User: The target is a cupredoxin domain-containing protein from Meiothermus: MRITGLMPLLLWLVSCGEFTNPNPGACQVVRMVSTQTGFRLANSNSANVSVKAGGCVEFVNDDANSVHNAQSRPGAPSNLAFNTAILTRDQSQKVVFNIVGEVEYICGVGSHATTMNGRITVQP

The starting nanobody, numbered sequentially: QVQLVESGGGLVQAGGSLRLSCAASGNISTFYANGWYRQTPGSQRELVATILYADPGHAGNTNYVDSVKGRFTISGDNAKNTVYLQMSSLKPEDTAVYYCNLIGMQPPPVGNPEYWGQGTQVTVSS

This is the structural model for those sequences.
């Protein structure tokens, strides 16, 4: 097992993926339902979430059968790019969005992006 | 081109112990996470235990399904590219095929490849 194999490079990776800040705006909750179903807002069948600038999205893993993360699709504008850590069941992570724009997001685990994708719209 | 091979399964009486091993080989980048999953015929694969190697901003490095907490321990040996599941106080309901999982690490925003073993049978008799 490469326990130390993640340490030299991946310390910066985890640090770069942490976007929890004090005083985030209201968080919209996005559930990671399953690899097959994908992302869903807590109160709808959509994977497309809107927040105001300064607001947040809380990604919650509701999938008892897999681990997931949420990250911007490769090629996203750098000021909208984000990457959560891998979350296990019932773990969550908040991401604050300060810059107006749109970004597509995915689960970057394995081939999960095929079914686990959506759009975040950050409004003025 | 990455292979995961589980071993250590078998038949054991209730109350007994087993240690499962999962050896990773091939062209492996950096490990982000390992997991053990289990499945019985006709059911969905259940996540049993995970270990995260690069998670300083999150609670705990290990996580377990409630039914195995205090009985099972996941651990890694980086010198051997091997993850273990130590199972003790085994119960008949622990009977299943156990699968090893590996998630590789790429720098953001690139995704993390996922690999699965072929499984090892654990049978717990009463």

Model: All structures and changes in binding described here are predicted, not measured.

User: Describe the change in predicted affinity resulting from P108D in the binder's CDR3.

Model: Predicted affinity falls. P108 rests against the target's N83, whereas aspartate finds no lasting partner and the binder repositions. Losing that packing, and perhaps proline's stiffening of the loop, could explain it. The starting design remains the baseline.

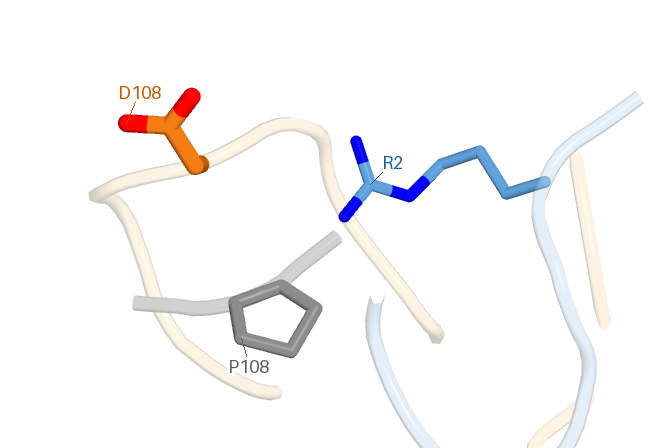
P108D near target R2, with the old binder overlaid on the new pose: old side chain gray, new one orange, target residues blue. These views use one predicted model apiece and draw its polar contacts as dashes; the text counts only contacts that most of the models share.

User: Does the binder bind the target better with G111D, also in CDR3?

Model: No, it is predicted to bind worse, so the substitution is dropped. Glycine only grazes the target's G108, and with aspartate the binder cannot be placed reliably. A charge may be costly so close to this target loop.

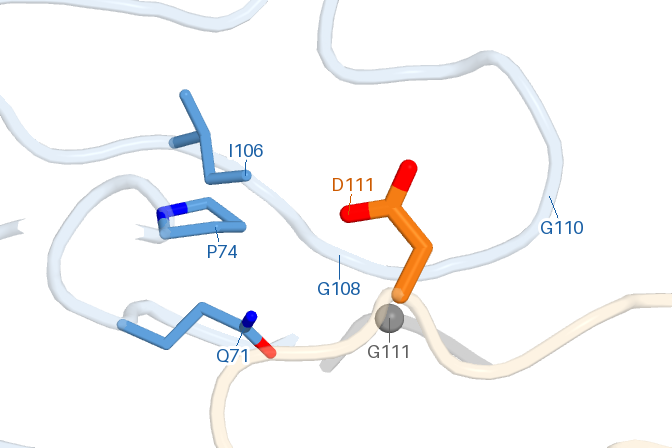
G111D with target Q71, P74, I106, G108 and G110.

User: S29D in CDR1: keep or toss, binding-wise?

Model: Either, as predicted binding is about the same. Serine has no persistent contact, and aspartate just brushes the target's R2 in an altered pose. The opposite charges probably meet too loosely to help. The baseline keeps serine.

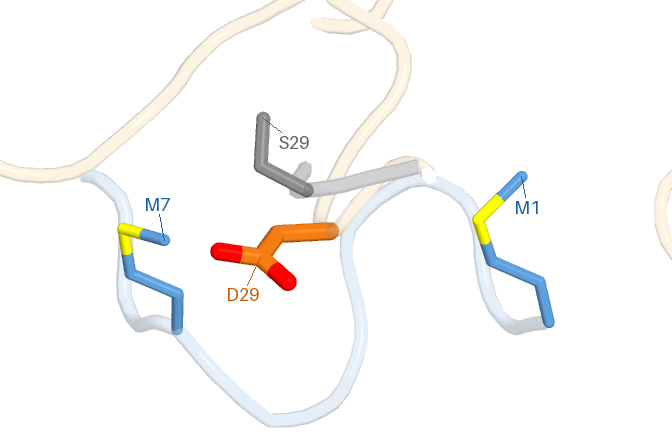
S29D with target M1 and M7.

User: Does E114Y in CDR3 leave the binder's affinity intact?

Model: No, predicted affinity drops sharply. E114 lies against the target's V109 and hydrogen-bonds to its H112, while the tyrosine variant has no dependable pose. Glutamate stays, and probably suits this spot because its carbon stem can meet the valine while its carboxylate engages the histidine.

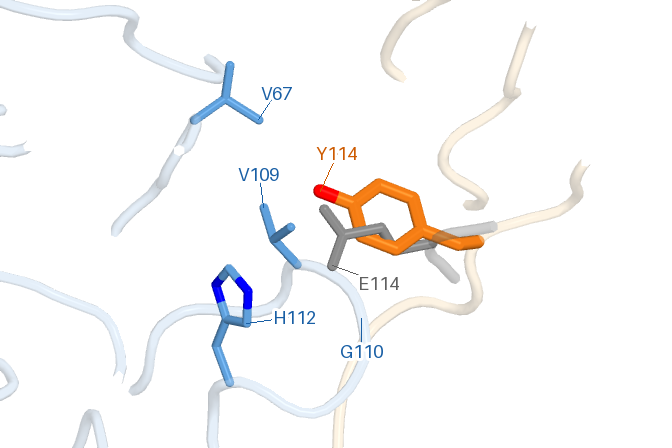
E114Y with target V67, V109, G110 and H112.

User: What happens to predicted affinity with G57H in CDR2?

Model: It holds roughly steady. The binder moves, but neither residue keeps hold of the target, so the added ring seems to have little to do. The baseline is unchanged.

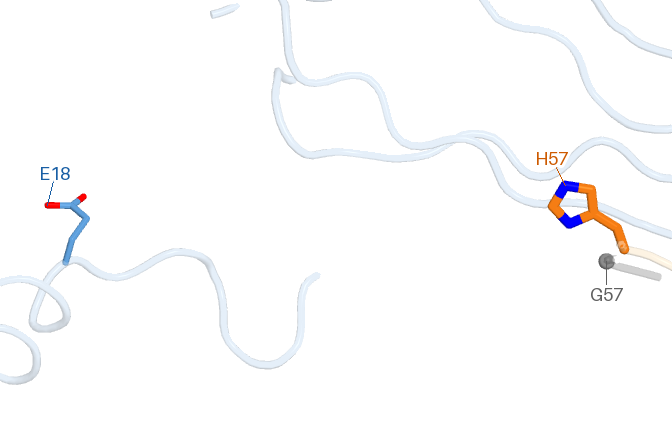
G57H with target E18.

User: Is binding better with T50Q in CDR2?

Model: No, it is expected to be far worse. T50 sits against the target's T88, and glutamine leaves the binder without a trustworthy placement. A longer, flexible amide may not fit where compact, branched threonine does. T50 stays.

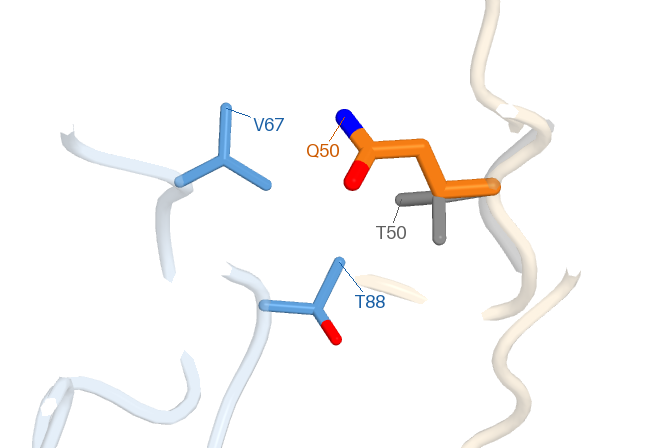
T50Q with target V67 and T88.

User: G111L in CDR3: keep or toss?

Model: Keep; predicted binding improves, and this becomes the baseline. Where glycine hardly reached the target's G108, leucine packs against both G108 and P74, plausibly covering nonpolar surface that glycine left open. The binder also resettles: its framework L47 gains contact with target N65 and a backbone hydrogen bond to target R89, while its T50 leaves target T88. The gain may therefore extend beyond leucine's own contacts.

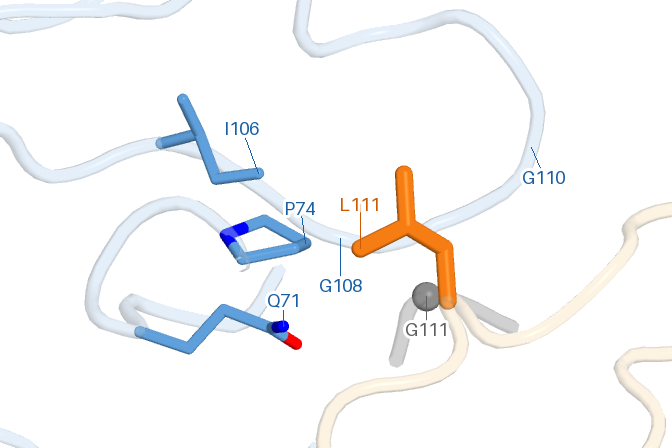
G111L with target Q71, P74, I106, G108 and G110.

User: Does affinity survive F31D in CDR1?

Model: No, predicted affinity drops, so F31 stays. Neither residue has a stable target contact, but the pose changes and binder L47 loses its bond to target R89. The effect looks indirect, perhaps through the shape of CDR1.

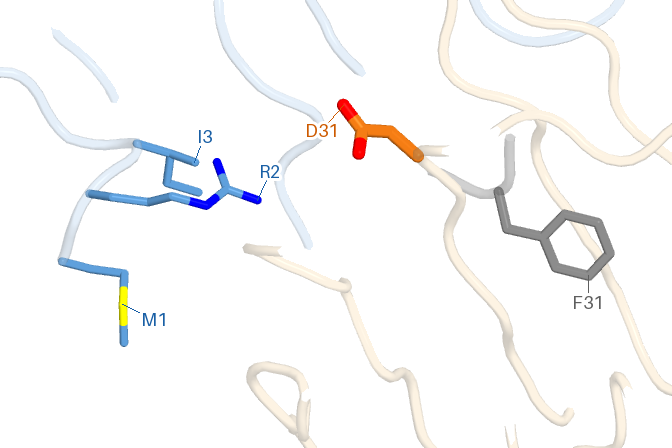
F31D with target M1, R2 and I3.

User: Describe the predicted effect of T30N, next door in CDR1.

Model: Predicted affinity barely changes. Neither small polar residue engages the target consistently, which may be why the exchange is tolerated despite some movement of the binder. The baseline keeps threonine.

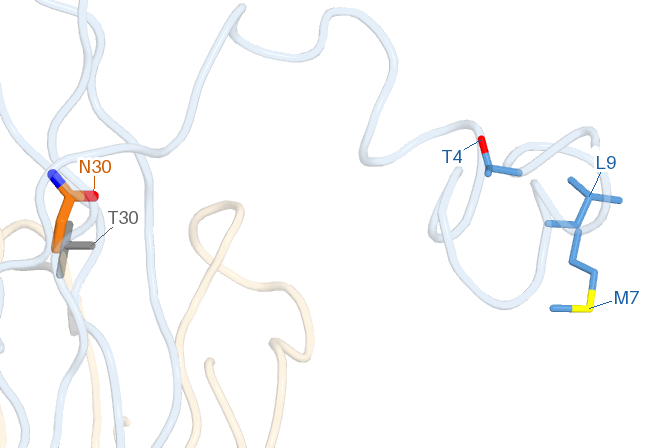
T30N with target T4, M7 and L9.

User: Does the binder do better with L111E in CDR3?

Model: No, modelled binding is worse. Glutamate still meets the target's G108 but trades P74 for I106. As the binder readjusts, its T50 packs against target T88 and its N63 hydrogen-bonds to that residue, while the bond from L47 to target R89 disappears. Together with G111D, this suggests that the patch prefers a hydrophobic side chain to an acid. Leucine stays.

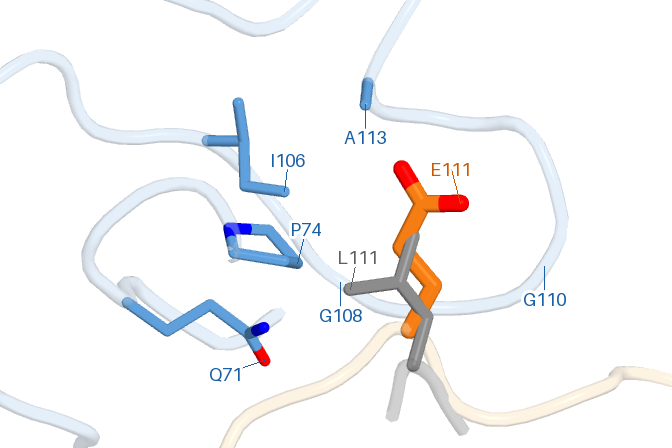
L111E with target Q71, P74, I106, G108, G110 and A113.

User: Y53R in CDR2: keep or toss?

Model: Toss; predicted binding worsens greatly. Neither residue holds a target contact. In the rearranged complex, binder M105 reaches target I86 and binder N112 hydrogen-bonds to target Q71, but L47 lets go of target R89. These contacts do not account for so large a loss.

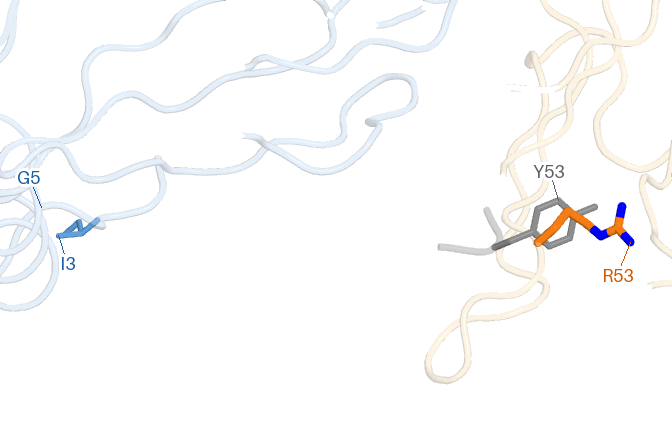
Y53R with target I3 and G5.

User: Does Y53K leave affinity intact?

Model: No, predicted affinity drops, and tyrosine stays. Lysine likewise finds no regular partner. The binder shifts, gaining a hydrogen bond from its N63 to target T88 and losing the one from L47 to target R89. Positive charge could be unwelcome here, or the missing ring could matter.

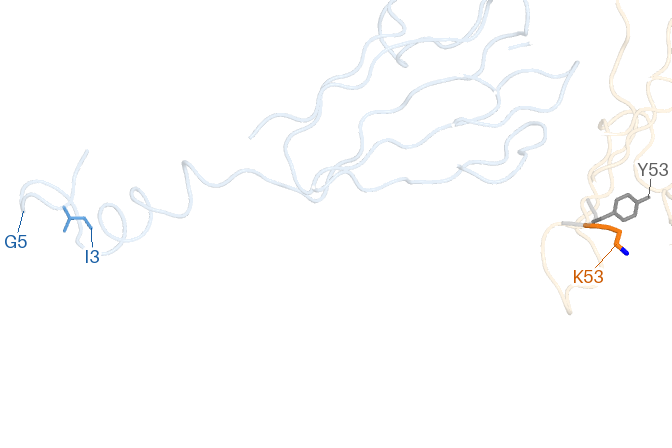
Y53K with target I3 and G5.

User: How does predicted affinity respond to G26V in CDR1?

Model: It falls steeply, so glycine stays. Neither residue engages the target, yet the pose moves, parting binder L47 from target R89 and binder I103 from target V109. Glycine allows backbone angles that valine resists, so a distorted loop is one possible cause.

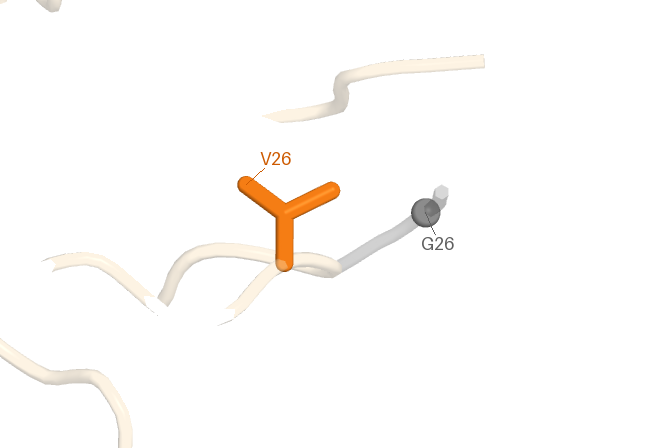
G26V, with the old binder overlaid on the new pose and no target residue close enough to draw.

User: Back in CDR2, is binding better with Y53M?

Model: No, it is predicted to be worse, and the baseline stands. Methionine makes no lasting contact either, the binder moves, and L47 again loses target R89. Since a neutral replacement also costs affinity, charge cannot be the whole explanation. Tyrosine's ring may support the binder's own loops.

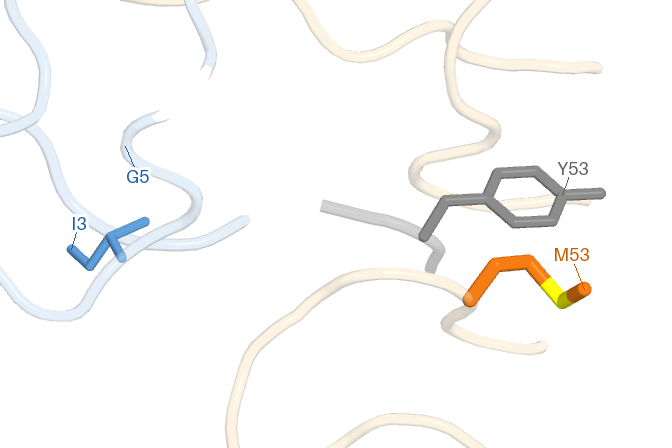
Y53M with target I3 and G5.

User: Y32P in CDR1: keep or toss?

Model: Toss; computed binding is much worse. Y32 lies against the target's I86, and the proline variant yields no convincing pose. Proline removes a broad aromatic surface and constrains the backbone, and either could be responsible.

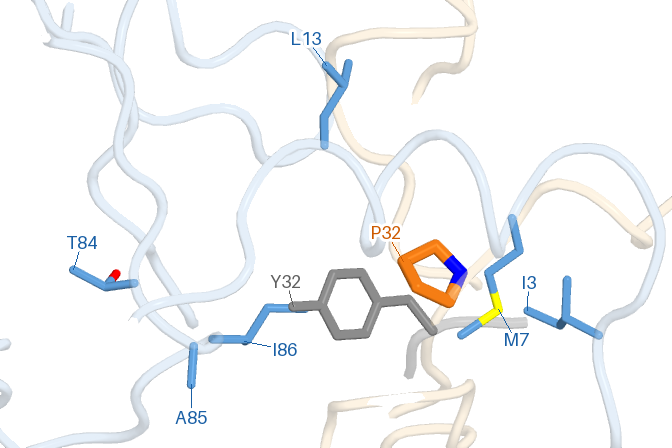
Y32P with target I3, M7, L13, T84, A85 and I86.

User: Does N112F in CDR3 leave affinity intact?

Model: No, predicted affinity actually increases, and the substitution joins the baseline. Asparagine is held through backbone hydrogen bonds to the backbone of target G108 and G110. Phenylalanine preserves these and adds packing against target N69, I86, G108 and V109, so its ring probably fills a partly hydrophobic space between loops. Binder V110 also gains a backbone hydrogen bond to target Q71. The bond from L47 to target R89 is lost here too, so it appears dispensable.

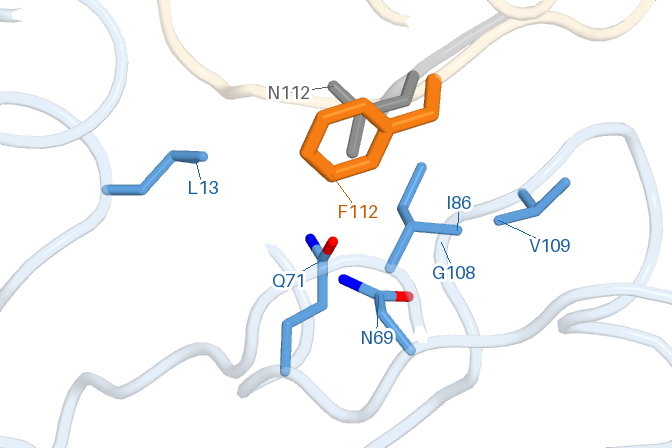
N112F with target L13, N69, Q71, I86, G108 and V109.

User: Which design comes out best overall?

Model: The one carrying G111L and N112F, which is predicted to bind far better than the start, with an interface modelled at moderate confidence: QVQLVESGGGLVQAGGSLRLSCAASGNISTFYANGWYRQTPGSQRELVATILYADPGHAGNTNYVDSVKGRFTISGDNAKNTVYLQMSSLKPEDTAVYYCNLIGMQPPPVLFPEYWGQGTQVTVSS

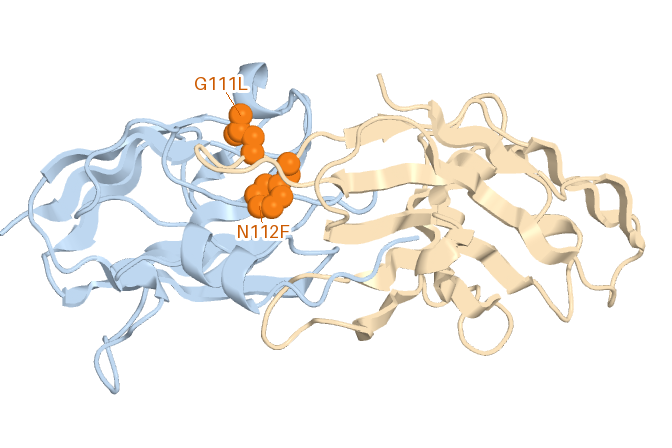
The final complex, with the target pale blue, the binder pale orange and the side chains that differ from the start as orange spheres.

User: What does this target want from a binder?

Model: The predictions favor a CDR3 that lays hydrophobic side chains on the target's loops while keeping its backbone hydrogen bonds. That means leucine at binder position 111 against target P74, and an aromatic ring at 112 against target N69, I86, G108 and V109, with its backbone bonded to target G108 and G110.

Around these, they favor retaining the binder's E114 for target V109 and H112, compact T50 for target T88, aromatic Y32 for target I86 and L9, and P108, which ends up against target W12. Binder Q44, I103, M105, P109 and V110 also make contacts in the final model, but their preferences are untested.

The predictions disfavor acids at binder positions 31, 108 and 111, proline at 32, glutamine at 50 and tyrosine at 114. The substitutions tried at 29, 30 and 57 make little difference, but lacking a target contact does not make a position free to change: G26, F31 and Y53 are best left in place.